# Shaping a nanobody against TonB

The surface this nanobody covers is a patch of β-strands flanked by loops on the energy transducer TonB from Burkholderiales. Valine, isoleucine and leucine make much of it greasy, while an arginine, an aspartate and a glutamine offer partners for hydrogen bonds.

The target, possibly one domain of the full protein: MASHRFSLALTGSLLATLAFTTAVPAQAQTAQAAAVSSAETPKAYKVDAARHIYRVYADKIFKGKLPPLVHAIVVLEVDLDANGQVRDILMIRVPTHAPDVTATVRKMIQAASPLPAPRRLGGTKFTEVWLVDKSGRFQLDTLTEGQL

The starting nanobody, 125 residues long: DVQLVESGGGSVQAGGSLRLSCAASGKLPDTVVRGWFRQAPGKEREGVAAGMAISSYRYYADSVKGRFTVSLDNAENTVYLQMNSLKPEDTALYYCAAQDSQGGITLDPSHYDYWGQGTQVTVSS

The two are predicted to dock like this:
């Protein structure tokens, strides 16, 4: 039972530690899979894009109906390549009283890239409205739960 | 330099319906917040409904939720107020308004820059 067994284990444990224990977990390969939208119209794709943003920022979504006064509204257009990479973000309406919200929303969209690949559309653009509460939580117009 | 003109006011019996229209003299972007306000005799002007054409979000005063609907037709440069199940308490001069500067969707009249002259709605019991 002696130390002679560690020649098996050379493999690794210690060794096995070296070569085989560096294997990438299976979960990592599924995380690499690019999300792909099956949407056939820009309108349907907008829903897939909005759901992706909600998945990425689940902890920042304003749950439930929005309070009486929406603190800040950002209207923007996202330009995507055929792989869902964000090429550009055009700010159409920005909250002049809350410029920090504009900067935050831009960074959030950039960090959520790539969005689901618009496979059936190729490169595409979509307009979205970010309804931002004073808490910093948000709803997207596409998925809004509406007024309280 | 934007002129707003309301129409569609009139007299109805309680339970009736009216549809107000508000045309703008110039093309307003679909990102402009448009609102409806009202003022009854002896009362302060109060917000009724607000929205913007590019957003599906609408905001209503509690007293009109479920009875009134604001809609925006950007192609016709017009905002509408459909008023159903009218009550005598809805009797007022109704104004449409638009923001010039960017702000929230709100029923606070101080956030609105352009105003119409108003159209009278009278609801008899």
């Amino acid at each position: 039972m002696a130390s002679h067994r560690f020649s098996l284990a050379l493999t690794g444990s210690l060794l096995a530690t070296l070569a085989f224990t560096t294997a990438v977990p299976a979960q990592a390969q599924t995380a690499q899979a690019a999300a792909v939208s099956s949407a056939e119209t820009p309108k349907a794709y907008k829903v897939d894009a909005a759901r992706h943003i909600y998945r990425v920022y689940a902890d920042k979504i304003f749950k439930g109906k929005l309070p009486p006064l929406v603190h800040a509204i950002v209207v923007l257009e996202v330009d995507l390549d055929a792989n869902g990479q964000v090429r550009d973000i055009l700010m159409i309406r920005v909250p002049t009283h809350a410029p920090d919200v504009t900067a935050t929303v831009r960074k959030m969209i950039q960090a959520a890239s790539p969005l689901p690949a618009p496979r059936r559309l190729g490169g595409t653009k979509f307009t979205e409205v970010w309804l931002v509460d004073k808490s910093g939580r948000f709803q997207l117009d596409t998925l809004t739960e509406g007024q309280l | 330099d934007v002129q707003l003109v309301e129409s569609g006011g009139g007299s109805v019996q309680a339970g009736g319906s009216l549809r107000l229209s508000c045309a703008a003299s110039g093309k307003l972007p679909d990102t402009v917040v448009r609102g409806w306000f009202r003022q009854a005799p002896g009362k302060e002007r109060e917000g009724v409904a607000a929205g913007m054409a590019i957003s599906s979000y609408r905001y209503y005063a509690d007293s009109v939720k479920g009875r009134f609907t604001v809609s925006l037709d950007n192609a016709e440069n017009t905002v509408y107020l459909q008023m159903n199940s009218l009550k005598p308490e809805d009797t007022a001069l109704y104004y449409c308004a638009a923001q010039d500067s960017q702000g929230g969707i709100t029923l606070d009249p101080s956030h609105y820059d352009y105003w119409g002259q108003g159209t009278q709605v009278t609801v008899s019991s």

Numbering runs sequentially along each chain, without an antibody scheme. All structures and binding changes here are computed, and none is confirmed by measurement.

At the start, the binder's CDR2 loop lies across the strands and reaches the target's Asp141 and Gln147, while CDR1 and CDR3 meet the target around Arg93. Each round makes replacements in the working design, the best so far, and is compared with it.

Round 1. Arg58→Gln changes a CDR2 residue that only grazes the target's Gln147. Predicted binding is flat against the working design. The glutamine is just as peripheral, which suggests that the positive charge contributes little here.

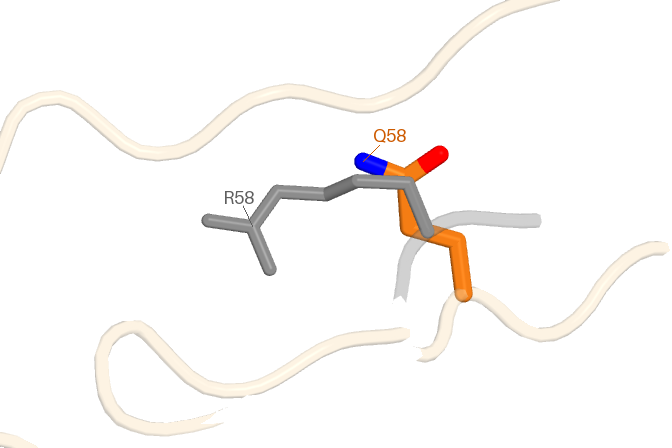
Arg58→Gln, with the old side chain gray and the new one orange; target residues are blue in the close-ups, but none is near enough to appear here. Each close-up shows one of several predicted models, with close polar atoms joined by dashes; the description keeps to bonds found in a majority of the models.

Round 2. Ser55→His replaces a CDR2 serine that rests against the target's Val129 and hydrogen-bonds to Asp141. This binder is predicted to hold the target more loosely. Its pose is too uncertain to read contacts from, but a bulky polar ring may sit poorly between a greasy strand and the aspartate.

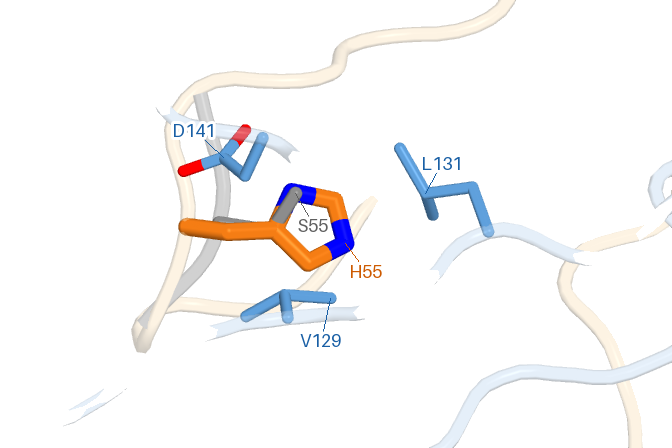
Ser55→His beside the target's Val129, Leu131 and Asp141.

Round 3. Thr31→Ala trims a CDR1 residue that touches the target's Val75 and Arg93. The modelled effect on binding is neutral. Ala31 loses Val75 but stays against Arg93 and hydrogen-bonds to it through the backbone, and the binder's Gln99 also gains a bond to that arginine. The gains may offset the loss.

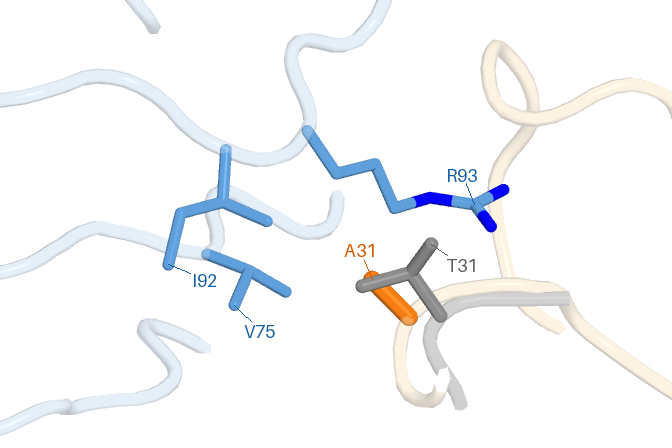
Thr31→Ala near the target's Val75, Ile92 and Arg93.

Round 4. Gly103→Thr adds a side chain in CDR3, where the glycine's backbone hydrogen-bonds to the target's Arg93. The result is expected to grip about as firmly as the working design. Thr103 loses that bond and hardly reaches the arginine, but the binder's Gln99 bonds to it instead, perhaps an even trade.

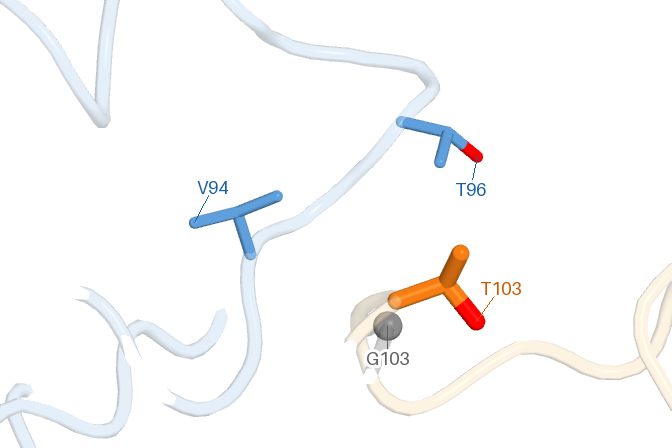
Gly103→Thr near the target's Val94 and Thr96, with the old binder laid onto the new pose.

Round 5. Tyr57→Gly/Gly104→Asp alters both CDR2 and CDR3. The tyrosine nestles among the target's Leu66, Val70, Leu131, Gly146 and Gln147, with a backbone hydrogen bond to Asp141, while Gly104 brushes Val70 and Ile73. Predicted binding goes down, and no reliable pose emerges. Emptying a hydrophobic pocket could be costly, as could putting a charge beside greasy residues, and this pair cannot separate the two.

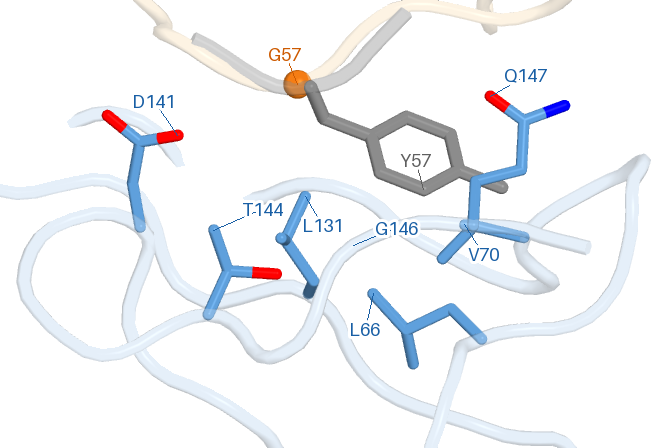
Tyr57→Gly among the target's Leu66, Val70, Leu131, Asp141 and Gln147.

Round 6. Ser55→Asn returns to the serine between the target's Val129 and Asp141. The prediction is looser binding, with no trustworthy placement. Asparagine can donate hydrogen bonds too, but its larger amide may not find the right geometry and could end up buried against the valine.

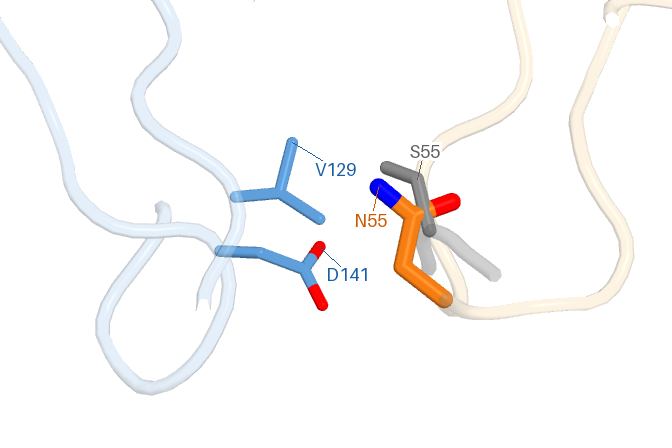
Ser55→Asn beside the target's Val129 and Asp141.

Round 7. Tyr57→Met swaps the ring in the target's Leu66, Val70 and Leu131 pocket for a flexible chain. The computed effect is negligible. Met57 keeps Leu66, Leu131, Gly146 and Gln147 but loses Val70 and the backbone bond to Asp141, and the binder's Lys65 no longer leans on Gln147. Hydrophobic filling seems to be enough, even without a ring.

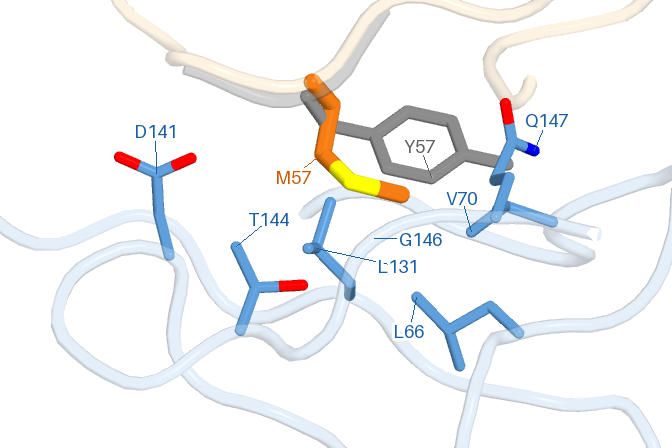
Tyr57→Met among the target's Leu66, Val70, Leu131 and Gln147.

Round 8. Ser55→Lys puts a long, positive side chain where serine meets the target's Val129 and Asp141. The modelled grip is far weaker, and the pose is unresolved. A salt bridge to the aspartate looks tempting on paper, but lysine may overshoot it and bury its charge against the strands.

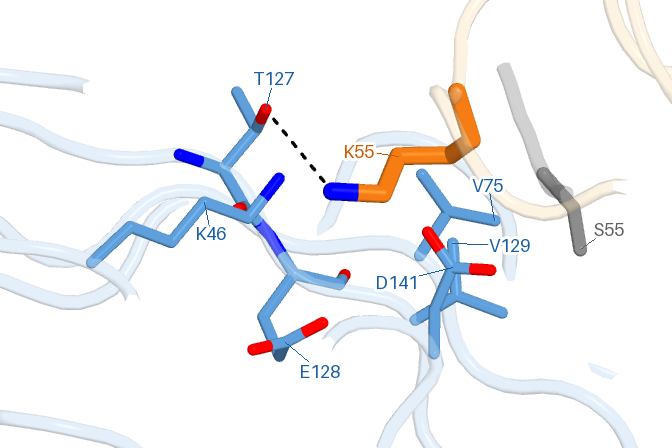
Ser55→Lys with the target's Lys46, Val75, Thr127, Glu128, Val129 and Asp141.

Round 9. Ile54→Asn changes a CDR2 residue lying on the target's Val75 and Thr127. Binding drops in the prediction. There is no dependable structure to inspect, but asparagine is close to isoleucine in size, so the likely cost is putting a polar group on a hydrophobic spot.

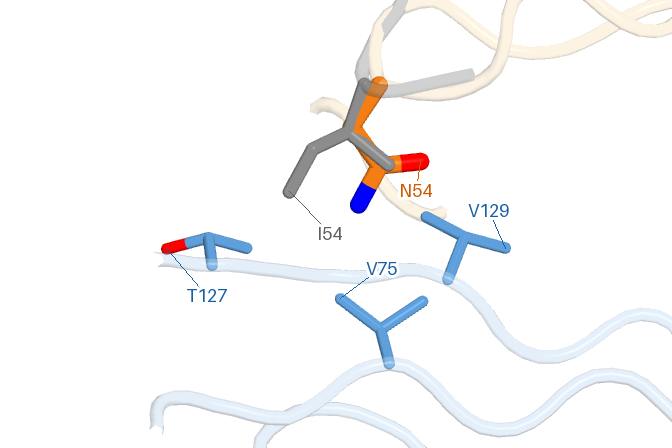
Ile54→Asn near the target's Val75, Thr127 and Val129.

Round 10. Ile54→Asn/Ser55→His changes both neighbours, which together cover the target's Val75, Thr127, Val129 and Asp141. This binder is predicted to attach far more loosely, and it cannot be placed with confidence. Each replacement is unfavorable alone, and their penalties appear to accumulate.

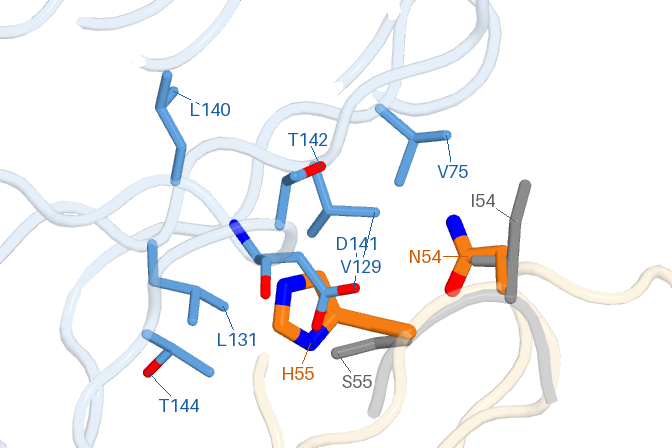
Ile54→Asn/Ser55→His near the target's Val75, Val129, Leu131 and Asp141, with the variant laid onto the earlier design's pose.

Round 11. Tyr59→Ile replaces a CDR2 ring that touches the target's Pro68 and Gln147. The computed effect is strongly favorable, and this becomes the working design. Ile59 keeps only Pro68, but the binder's Tyr57 gains a hydrogen bond to the backbone of the target's Pro67, and the binder's Ile105 pairs backbone to backbone with Val70. The smaller side chain plausibly lets the nanobody settle closer to this target loop.

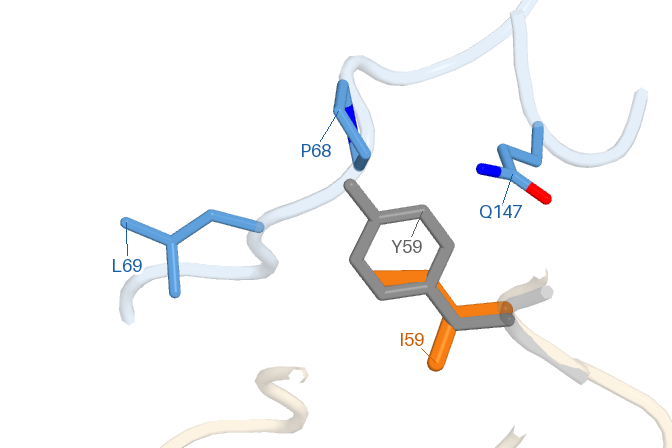
Tyr59→Ile beside the target's Pro68, Leu69 and Gln147.

Round 12. Gln102→Met alters a CDR3 residue that now hydrogen-bonds to the target's Arg93 and lies against both it and Thr96. The expected grip is about as firm as before, so the glutamine stays. Met102 still rests on Arg93, and a new backbone pairing with Thr96 may make up for the lost hydrogen bond.

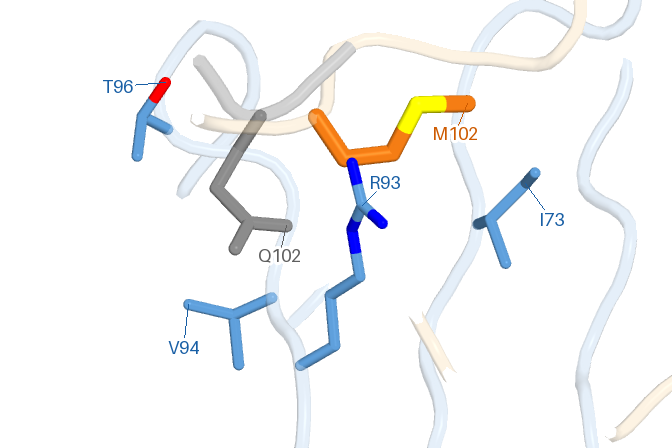
Gln102→Met near the target's Ile73, Arg93, Val94 and Thr96.

Round 13. Thr31→Ser removes a methyl group from a residue that touches the target's Val75 and Arg93 and now bonds to the arginine through its backbone. Predicted binding falls. Ser31 keeps Arg93 but loses Val75, while elsewhere the binder's Ile54 gains contact with Thr127 and its Lys65 slips off Gln147. Alanine also lost Val75, without penalty, in the starting design, so the contacts do not fully explain this result.

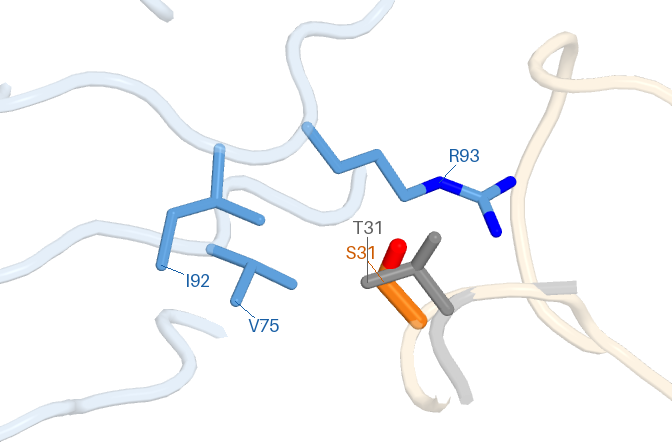
Thr31→Ser near the target's Val75, Ile92 and Arg93.

Round 14. Ile105→Leu reshapes a CDR3 residue that touches the target's Ile73 and pairs with the backbone of Val70. The binder is predicted to hold on more tightly, and the replacement is carried forward. Leu105 keeps both interactions and also lies against Val70, while the binder's Tyr57 gains a bond to the backbone of Leu66. Branching farther from the backbone probably suits this greasy patch.

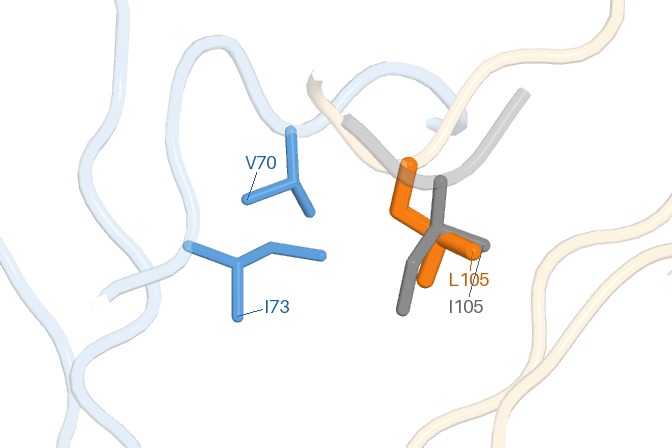
Ile105→Leu against the target's Val70 and Ile73.

Round 15. Ser55→Ile puts a hydrophobic residue in place of the serine that contacts the target's Val129 and Asp141. The model shows essentially no change in binding, and serine stays. Ile55 gives up the aspartate bond but touches both Ile73 and Val129. The binder's Gln102 gains a bond to the backbone of Val94, while its Tyr57 loses those to Leu66 and Pro67, and its Gln99 the one to Arg93. Hydrophobic contact apparently can stand in for serine's bond, an option that histidine, asparagine and lysine largely lack.

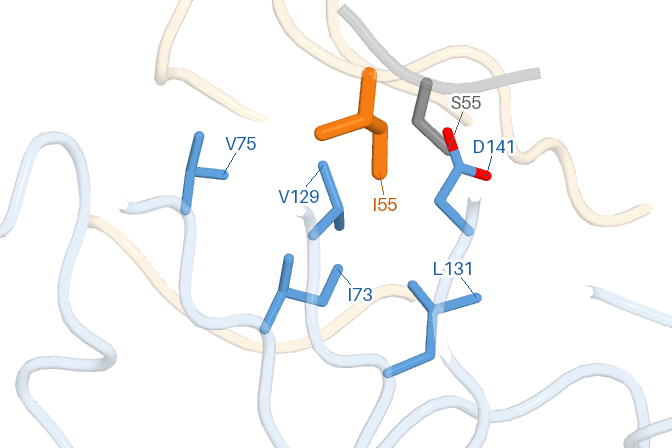
Ser55→Ile among the target's Ile73, Val75, Val129, Leu131 and Asp141.

Round 16. Tyr57→Phe/Gly103→Tyr removes a hydroxyl in CDR2 and adds a ring in CDR3. Tyr57 fills its pocket and bonds to the backbone of the target's Leu66 and Pro67, while Gly103 bonds to Arg93. The predicted grip is firmer, and both replacements are kept. Phe57 loses those loop bonds but holds the pocket and makes a backbone bond to Asp141. Tyr103 keeps the Arg93 bond and reaches the target's His97. The binder's Gln102 gains a bond to the backbone of Val94, and its Leu105 loses Ile73. The added ring contact may help, but neither replacement is tested alone, so neither can claim the gain.

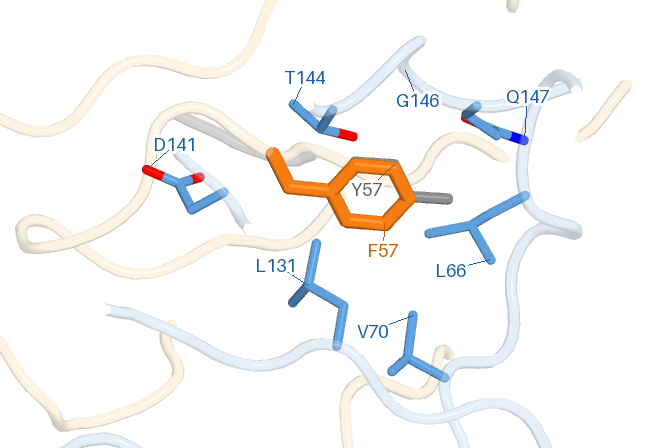
Tyr57→Phe among the target's Leu66, Val70, Leu131, Asp141 and Gln147.

The best design overall carries Tyr57→Phe/Tyr59→Ile/Gly103→Tyr/Ile105→Leu. It is predicted to bind far better than the start, with a confidently modelled interface.

Its sequence: DVQLVESGGGSVQAGGSLRLSCAASGKLPDTVVRGWFRQAPGKEREGVAAGMAISSFRIYADSVKGRFTVSLDNAENTVYLQMNSLKPEDTALYYCAAQDSQYGLTLDPSHYDYWGQGTQVTVSS

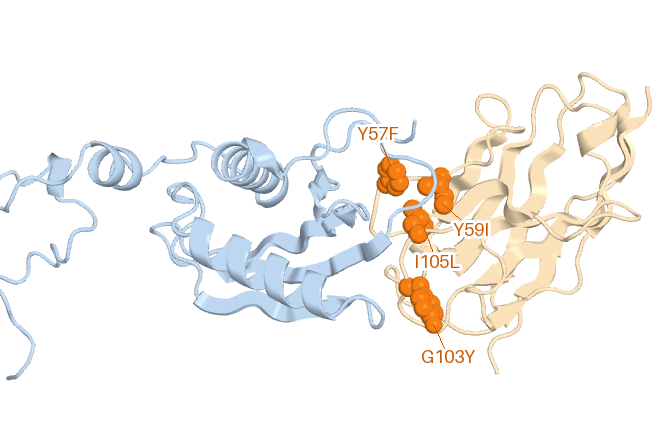
The whole final complex, with the target pale blue, the binder pale orange and the side chains that differ from the start as orange spheres.

So what does TonB want from a binder? The predictions favor hydrophobic coverage, led by CDR2. Binder position 57 suits a large hydrophobic side chain in the pocket formed by the target's Leu66, Val70 and Leu131, and position 54 suits isoleucine against Val75. Isoleucine is preferred to tyrosine at 59, beside Pro68, and leucine to isoleucine at 105, against Val70.

Hydrogen bonds frame that coverage. The binder's Ser55 and Ser56 hold the target's Asp141, and framework residues Tyr60 and Lys65 bond to Gln147 and Leu148. The binder's Thr31, Gln99, Gln102 and Tyr103 surround the target's Arg93, with Tyr103 extending to His97. Positions 58 and 102 tolerate the replacements tried.

The predictions argue against histidine, asparagine and especially lysine at binder position 55, where serine or isoleucine fits. They also disfavor asparagine at 54, serine at 31, and glycine at 57 combined with aspartate at 104.